The target was the bacterial large ribosomal subunit protein bL17.

Target sequence: MRHRNSGRRFDMDSTQRKAMFRNLVTSLVLHGSIRTTEERAKELRKVADRLVTIGKSAPSIEGLEGEALAKAKALRVNAIRRARQVLMDGEAVNVLFREVAPRLQTRAGGYTRVIKAGLRPGDSARMAVIQLVEAVEG

Starting antibody Fv, numbered sequentially along each chain: VH: QVQLVQSGAEVKKPGASVKVSCKASGYYSKKGMVHWVRQAPGQRPEWMGWIIVYDGETKYSQKFQDRVNLTRDTSASTVFMELINLRFEDTAIYYCIRGPYHSPWGQGTLVTVSS VL: EIVLTQSPLSLPVTLGQPASISCRSSQDLVDDDGDNWLNWFQQRPGQSPRRLIYKASNRDSGVPDRFSGSGSGTDFTLRISRVEAEDIGVYYCMQHVELSLTFGQGTRLEIK

Modelled complex:
């Protein structure tokens, strides 16, 4: 059943964990780079990569007419609906579709980078910065 | 596109301080992280520190940690680098760089330390 | 601290001929995903550095295809297939596998 522990360890239940990752990915989309624990950053990249893939599934409507335009609009509505199931902030949804996804259209995958950032004082938790990729951004 | 516009050149005496601003303009003006490097005449760029814009978290190079302070004003999309107790060898061009991909760089701010 | 060592430090070249610049790192620049986090920058006189190559081998937007990067791990090379007058300047490698950035010493490219 459960007890296969494929994720990072936590004392939280699955609902609390899901809400935490939704908050983290929302912050990542809004801010481009965030600091969190190394374990959370590595798990967050899975959520972020899926979300960027959703964003990229929304086609551009520029220059389209007739049936092609109608189909493109339907695909965009569906992608936005799927993104809203994850992102908690309407501004983050806008950022995903207007900025992040267009920037990454030519990239096949690997939309984040995790960089180790030392230890947090007090509990010595291993910290990291997770960043949305900007490799083709000028 | 992001553009980074820095404050103008400064002339300072030894022992003074300088505060250089770096304003991000354009669509991404409040995101990501900013690095500061300096380049003395004829030398390689030298990393001074970084700041994460949204929460103000910083890290400084060991060489500068006692003299550098990075801050930001998120409402103005601006970060600041302050260097105190200036010495003649602090004469350099100071650059802000939007990380993590390090392009573009600010236009540079010449700080000259002379008596 | 990751140390980058460039060679040569001075590179006189005849227009139209190839140029090659080496960067050696004291540590692997490969992250957990297999990417090499080494950039190449060009600094023309009086200008801020311009990124040419990112992740060891990817040409930045607007960079002529006579520029190419190669290498992995600790050894990296920037090549210019045919040097033009506008290529004069200083070339730096930079690592950002860590957030504390380090640069090579620079290679001054000059026309003979």
């Amino acid at each position: 059943m459960r007890h296969r522990n494929s994720g990072r360890r936590f004392d939280m239940d699955s609902t609390q964990r899901k809400a935490m990752f939704r908050n983290l990915v929302t912050s990542l989309v809004l801010h481009g780079s965030i600091r969190t624990t190394e374990e959370r950053a590595k798990e967050l990249r899975k959520v972020a990569d899926r979300l960027v893939t959703i964003g990229k599934s929304a086609p551009s409507i520029e220059g389209l007419e007739g049936e092609a335009l109608a189909k493109a609009k339907a695909l965009r509505v569906n992608a936005i609906r799927r993104a809203r199931q994850v992102l908690m902030d309407g501004e983050a949804v806008n950022v995903l579709f207007r900025e992040v996804a267009p920037r990454l259209q030519t990239r096949a995958g690997g939309y984040t980078r995790v960089i180790k950032a030392g230890l947090r004082p007090g509990d010595s938790a291993r910290m990291a910065v997770i960043q949305l990729v900007e490799a083709v951004e000028g | 596109q992001v553009q980074l516009v820095q404050s103008g050149a400064e002339v300072k005496k030894p022992g003074a301080s300088v505060k250089v601003s770096c304003k991000a303009s354009g669509y991404y003006s409040k995101k990501g992280m900013v690095h500061w490097v300096r380049q003395a005449p004829g030398q390689r760029p030298e990393w001074m520190g970084w700041i994460i814009v949204y929460d103000g978290e910083t890290k400084y190079s060991q060489k500068f940690q006692d003299r550098v302070n990075l801050t930001r004003d998120t409402s103005a999309s601006t970060v600041f680098m302050e260097l105190i107790n200036l010495r003649f060898e602090d004469t350099a061009i100071y650059y802000c760089i939007r990380g993590p991909y390090h392009s573009p760089w600010g236009q540079g701010t010449l700080v000259t330390v002379s008596s | 601290e990751i140390v980058l060592t460039q060679s040569p430090l001075s590179l006189p070249v005849t227009l139209g001929q190839p140029a090659s610049i080496s960067c050696r790192s004291s540590q692997d620049l490969v992250d957990d995903d297999g990417d090499n986090w080494l950039n190449w920058f060009q600094q023309r006189p009086g200008q801020s550095p311009r990124r040419l190559i990112y992740k060891a081998s990817n040409r930045d937007s607007g960079v002529p295809d006579r520029f190419s990067g190669s290498g992995s791990g600790t050894d990296f090379t920037l090549r210019i297939s045919r040097v033009e007058a506008e290529d004069i300047g200083v070339y730096y490698c930079m690592q950002h596998v860590e957030l504390s950035l380090t640069f090579g010493q620079g290679t001054r490219l000059e026309i003979k």

Every verdict on binding came from a computed assessment of a predicted structure, and nothing was measured.

## Step 1: heavy-chain Y101F

Heavy-chain Y101F was flagged as probably indistinguishable from the starting sequence in predicted binding. Tyr101, in CDR-H3, had rested against target Val133 and Glu134 and hydrogen-bonded to the Glu134 backbone. Phenylalanine, which lacks the hydroxyl, lost that bond and lay against target Val133 and Glu137. The bond seemed dispensable, but with nothing gained, the starting design remained the parent sequence.

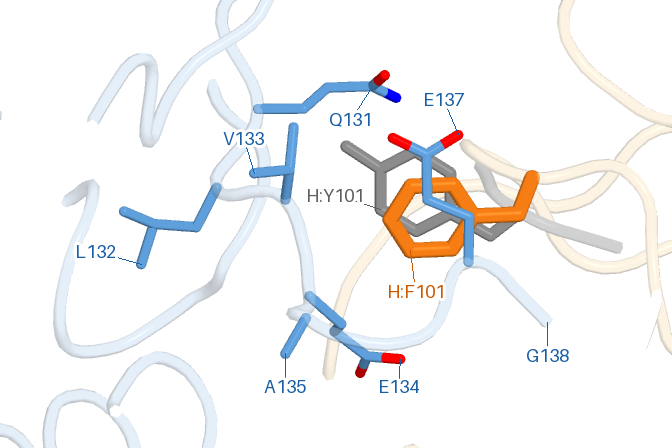
Heavy-chain Y101F near target Val133, Glu134 and Glu137, with the old side chain gray, the new one orange and target residues blue. These views use one predicted model apiece and draw its polar contacts as dashes; some don't hold up in repeat predictions, and the text doesn't count them.

## Step 2: heavy-chain E57Y

With heavy-chain E57Y in place, predicted binding went up. Glu57, in CDR-H2, had both packed against target Arg35 and formed a salt bridge with it. Tyrosine kept only the packing, while light-chain Arg51 gained a hydrogen bond to the backbone of target Glu137. Aromatic rings pair well with the flat, positive end of arginine, which may have been worth more than the charge pair. The mutation was carried forward.

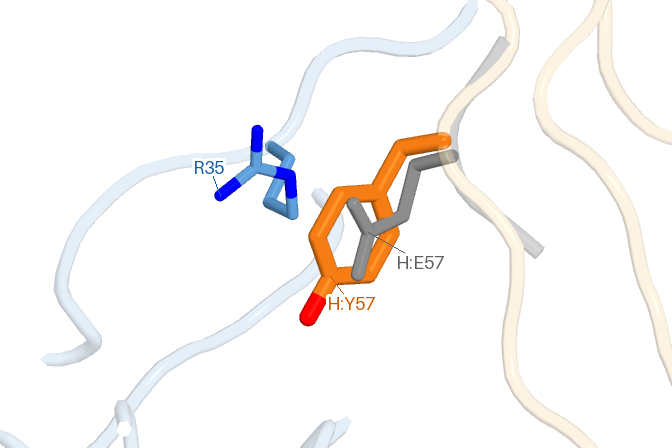
Heavy-chain E57Y beside target Arg35.

## Step 3: light-chain H96D

Swapping in light-chain H96D left the antibody predicted to bind much like the parent sequence. His96, in CDR-L3, had hydrogen-bonded to target Arg113 through both backbone and side chain. Aspartate kept the backbone bond and made a salt bridge. Any benefit may have been offset elsewhere: heavy-chain Tyr27 lost its hydrogen bond to target Glu99, and light-chain Arg51 and Tyr54 lost contacts with target Glu137. Histidine stayed.

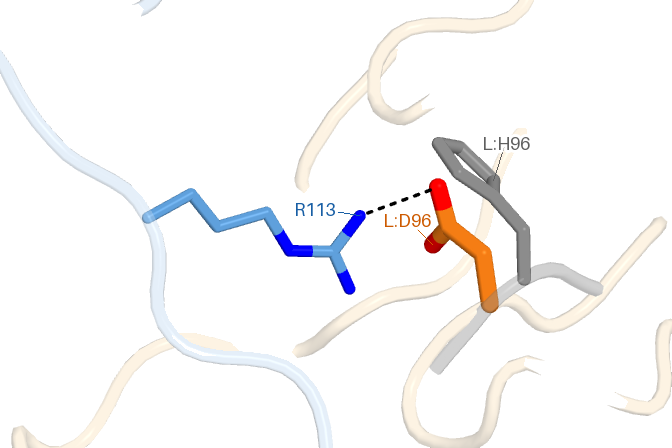
Light-chain H96D with target Arg113.

## Step 4: heavy-chain Y57D

Set against the parent sequence, the heavy-chain Y57D variant had inferior predicted binding. Aspartate formed a salt bridge with target Arg35 but gave up the packing that tyrosine had supplied. Together with the earlier glutamate, this suggested that covering the arginine mattered more at this position than matching its charge. Tyr57 was kept.

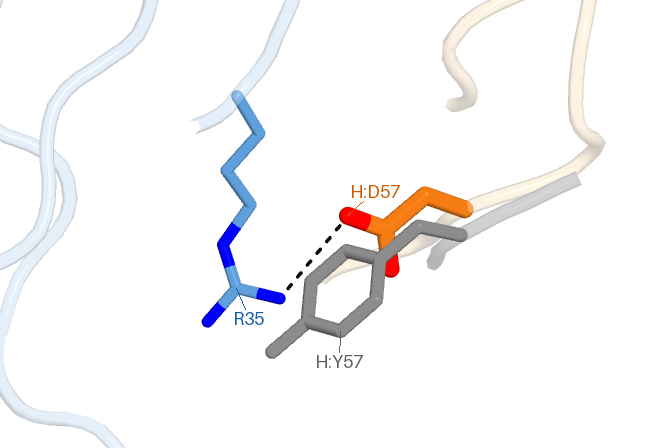
Heavy-chain Y57D next to target Arg35.

## Step 5: heavy-chain I52N

The prediction flagged heavy-chain I52N as probably looser than the parent sequence. Ile52, in CDR-H2, had leaned on target Arg35, whereas asparagine only grazed the strand from Ser33 to Arg35. Other contacts rearranged, with heavy-chain Met33 and Trp50 replacing light-chain Leu99 against target Val129. The smaller, polar side chain probably filled the space less well, and it was dropped.

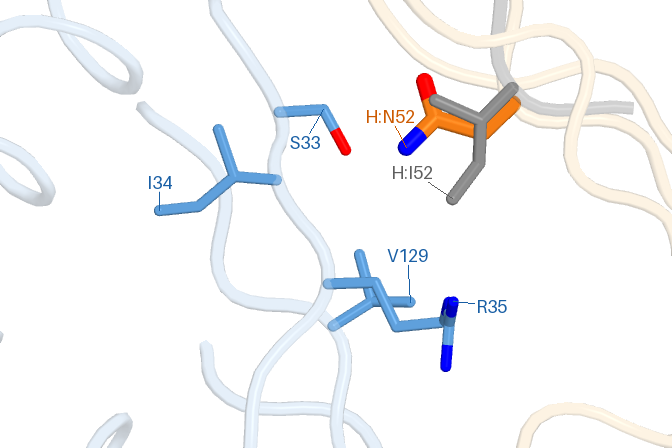
Heavy-chain I52N with target Ser33, Ile34, Arg35 and Val129.

## Step 6: heavy-chain I52L

When heavy-chain I52L was made, modelled binding rose. Isoleucine had packed against target Arg35 alone, but leucine reached Ser33 and Ile34 as well. The two side chains are equal in size and branch at different carbons, so the gain probably came from a better fit to the strand. It came despite the loss of the hydrogen bond from light-chain Arg51 to target Glu137. The parent sequence now carried heavy-chain I52L+E57Y.

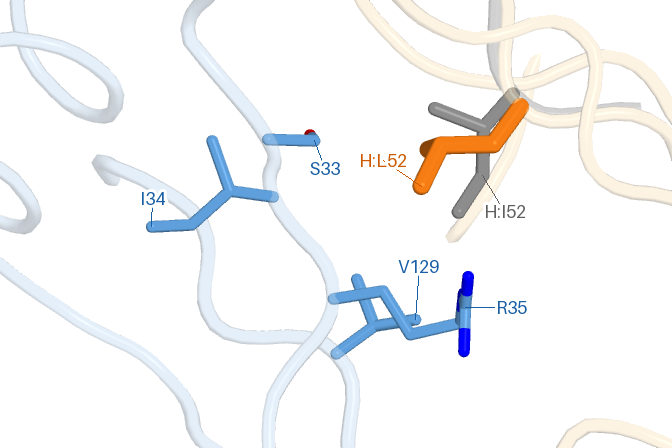
Heavy-chain I52L alongside target Ser33, Ile34, Arg35 and Val129.

## Step 7: heavy-chain L52K

Putting in heavy-chain L52K produced a far weaker predicted binder. Leucine had covered target Ser33 through Arg35, but the lysine variant could not be placed reliably on the target, so its contacts were unknown. A positive charge beside target Arg35, in a spot that had suited a hydrocarbon, was a plausible cause. Leu52 stayed.

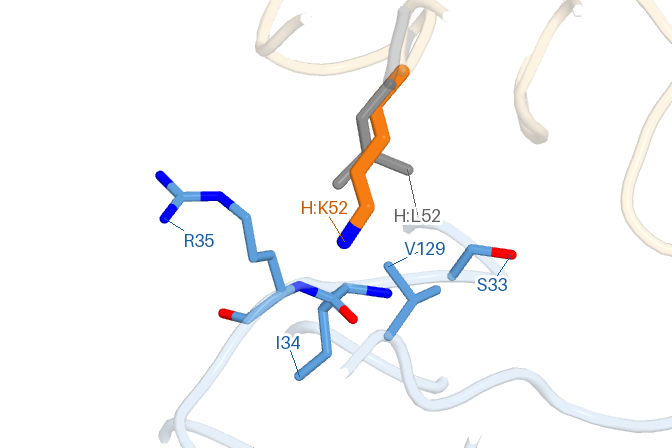
Heavy-chain L52K laid onto the earlier design's pose, with target Ser33, Ile34, Arg35 and Val129.

## Step 8: light-chain W37D

Compared with the parent sequence, the light-chain W37D variant came out worse in computed binding. Trp37, in CDR-L1, had lain against target Arg113, which the short aspartate hardly reached. Light-chain Leu99 also lost its contact with target Val129. New polar contacts elsewhere, including a salt bridge from light-chain Asp32 to target Lys116, apparently could not make up for the missing ring. Tryptophan was retained.

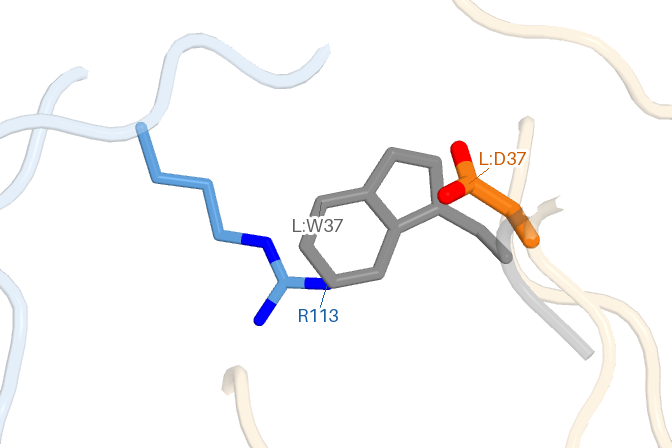
Light-chain W37D beside target Arg113.

## Step 9: heavy-chain Y57D with Leu52 present

Tried on the newer parent sequence, heavy-chain Y57D was flagged as probably much looser in modelled binding. It again traded packing against target Arg35 for a salt bridge, but this time heavy-chain Asp55 also lost its own bridge to that arginine. The two nearby aspartates may have competed for one partner, which could explain the larger penalty. The mutation was discarded.

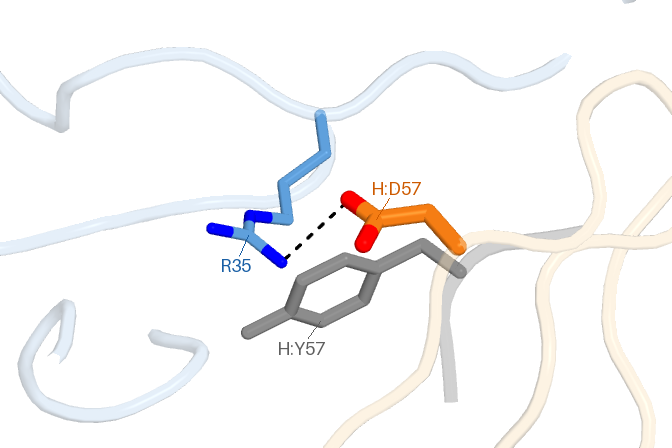
Heavy-chain Y57D shown with target Arg35.

## Step 10: heavy-chain Y54T

Making heavy-chain Y54T sent predicted binding down. Tyr54, in CDR-H2, had spanned target His31 and Ile34. Threonine held on to His31 and hydrogen-bonded to the backbone of target Ser33, but no longer packed against Ile34. Neither that bond nor a new one from light-chain Tyr54 to target Gly138 seemed to repay the lost reach, so the tyrosine stayed.

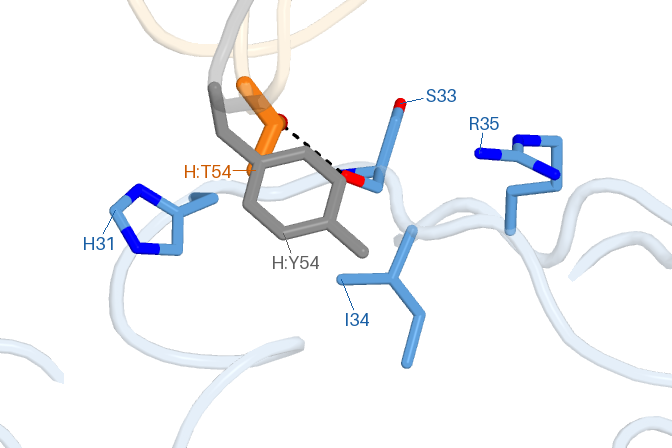
Heavy-chain Y54T with target His31, Ser33, Ile34 and Arg35.

## Step 11: heavy-chain K31A

With heavy-chain K31A swapped in, the antibody ended up about level with the parent sequence in predicted binding. Lys31, in CDR-H1, had touched target His31 and formed a salt bridge with Glu99, while alanine made no lasting contact. The pose shifted, and hydrogen bonds from heavy-chain Tyr28 to target Arg103 and from heavy-chain Gly32 to target His31 disappeared. The contacts did not explain why these losses cost so little. Lysine was kept.

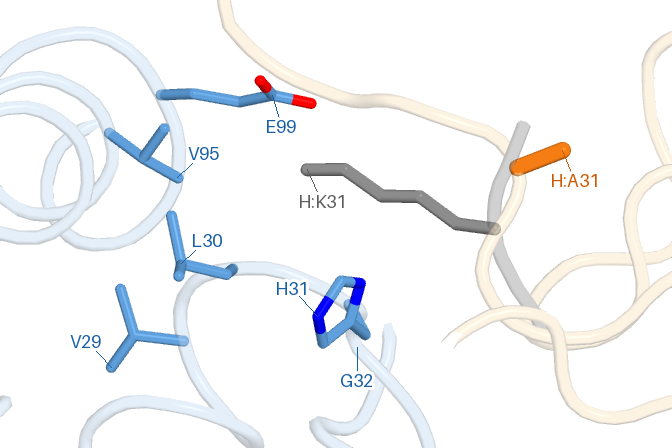
Heavy-chain K31A near target Leu30, His31 and Glu99.

## Step 12: heavy-chain S103D

The heavy-chain S103D variant was weighed against the parent sequence, and its computed binding was indistinguishable. Neither serine nor aspartate at this CDR-H3 position was in consistent contact with the target, so the added charge presumably had nothing to act on. It was not carried forward.

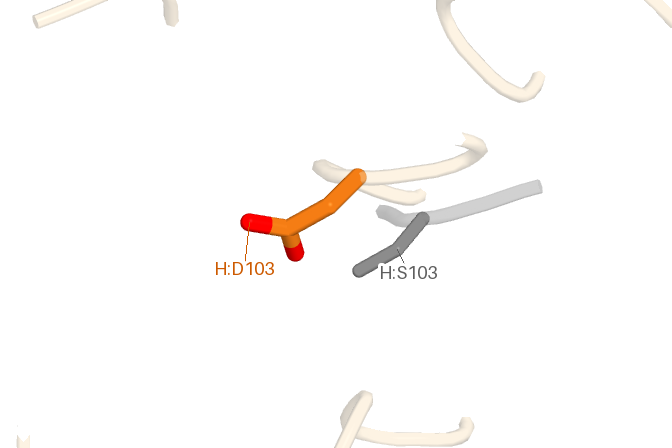
Heavy-chain S103D, with no target residue close enough to be drawn.

## Step 13: heavy-chain Y54F

Heavy-chain Y54F was marked by the prediction as probably looser than the parent sequence. Phenylalanine still met target His31 but lost Ile34, and heavy-chain Asp55 lost its salt bridge to target Arg35. New light-chain hydrogen bonds to the backbone of target Glu137 and Gly138 did not rescue it. Since threonine had also fallen short, the position seemed to need the ring and hydroxyl together. Tyrosine remained.

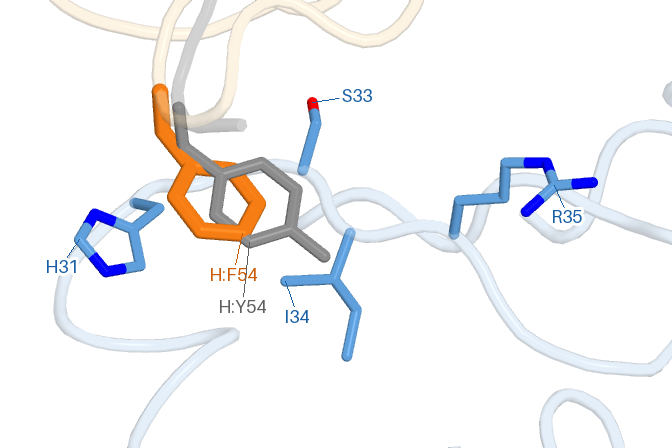
Heavy-chain Y54F alongside target His31, Ser33, Ile34 and Arg35.

## Step 14: heavy-chain L52E

Once heavy-chain L52E was introduced, expected binding fell. Glutamate touched target Arg35 without forming a salt bridge, and leucine's contacts with Ser33 and Ile34 were gone. Heavy-chain Tyr28 and Gly32 also lost their bonds to target Arg103 and His31, although heavy-chain Trp50 and light-chain Leu99 gained contacts. With an amide and both charges faring poorly, this position appeared to prefer a nonpolar side chain. Leucine was retained.

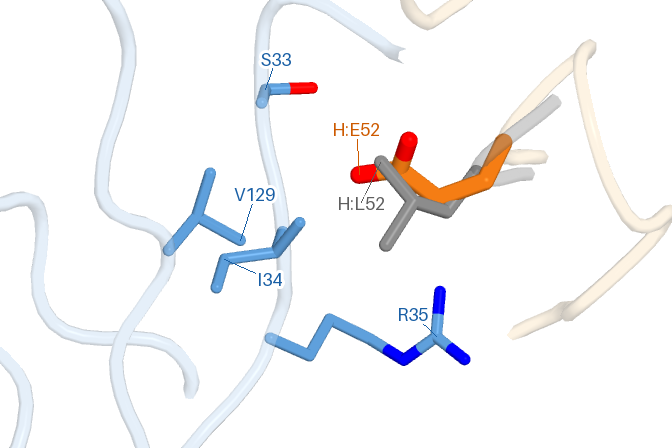
Heavy-chain L52E near target Ser33, Ile34, Arg35 and Val129.

## Step 15: heavy-chain G99Q

Swapping in heavy-chain G99Q gave a stronger predicted binder. Gly99, in CDR-H3, had only brushed target Gln131, whereas glutamine reached that strand residue and hydrogen-bonded to it. An amide can both donate and accept hydrogen bonds, making it a natural partner for another glutamine. The new contact apparently outweighed the loss of the salt bridge between heavy-chain Arg98 and target Glu134. The mutation joined the parent sequence.

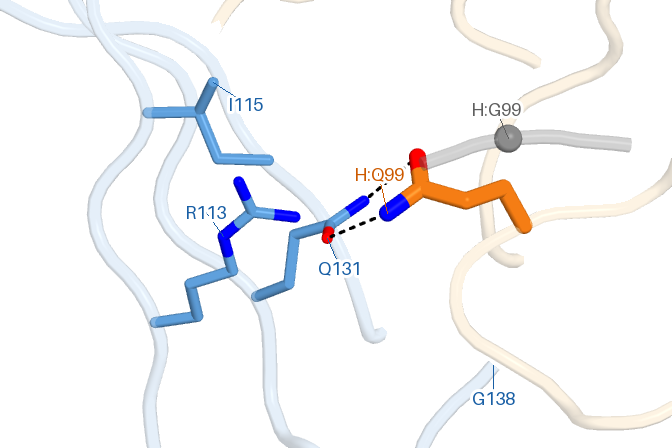
Heavy-chain G99Q with target Arg113, Ile115, Gln131 and Gly138.

## Step 16: heavy-chain Y101F with Gln99 present

Set beside the updated parent sequence, the heavy-chain Y101F variant showed about the same predicted binding. Tyrosine had rested on target Glu134, while phenylalanine held no stable contact. Neighboring heavy-chain His102 picked up packing against target Val136, which may have compensated. Tyr101 stayed.

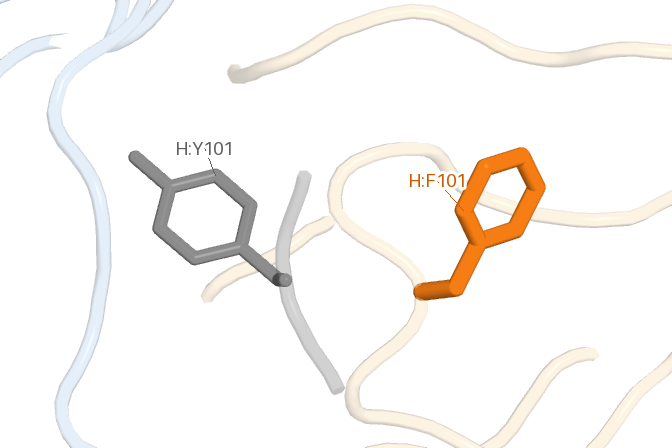
Heavy-chain Y101F with the old binder laid onto the new pose and no target residue close enough to be drawn.

## The final design and what the predictions favored

The best design carried heavy-chain I52L+E57Y+G99Q. It was predicted to bind far better than the starting antibody, and its interface was modelled with confidence.

Final sequence: VH: QVQLVQSGAEVKKPGASVKVSCKASGYYSKKGMVHWVRQAPGQRPEWMGWILVYDGYTKYSQKFQDRVNLTRDTSASTVFMELINLRFEDTAIYYCIRQPYHSPWGQGTLVTVSS VL: EIVLTQSPLSLPVTLGQPASISCRSSQDLVDDDGDNWLNWFQQRPGQSPRRLIYKASNRDSGVPDRFSGSGSGTDFTLRISRVEAEDIGVYYCMQHVELSLTFGQGTRLEIK

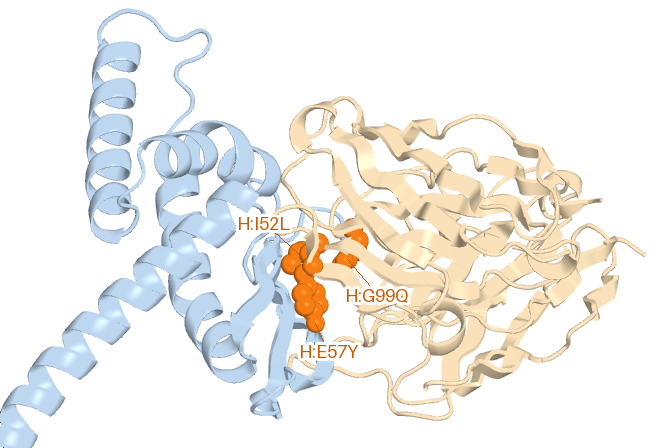
The whole final complex, with the target pale blue, the binder pale orange and the side chains that differ from the start as orange spheres.

The predictions favored close packing of CDR-H2 against the target stretch from His31 to Arg35. That meant leucine at heavy-chain 52 along the strand, tyrosine at heavy-chain 54 reaching His31 and Ile34, and tyrosine at heavy-chain 57 against Arg35, with heavy-chain Asp55 supplying the salt bridge. They also favored glutamine at heavy-chain 99 to hydrogen-bond with target Gln131, and the broad ring of light-chain Trp37 against target Arg113. The mutations tried at heavy-chain 31, 101 and 103 and light-chain 96 made little predicted difference.

The changes to avoid, by these predictions, were polar or charged residues at heavy-chain 52, especially lysine, trimming heavy-chain Tyr54, and replacing heavy-chain Tyr57 or light-chain Trp37 with aspartate. Where an aromatic ring already lay against one of this target's arginines, keeping it gave better modelled binding than trading it for an opposite charge.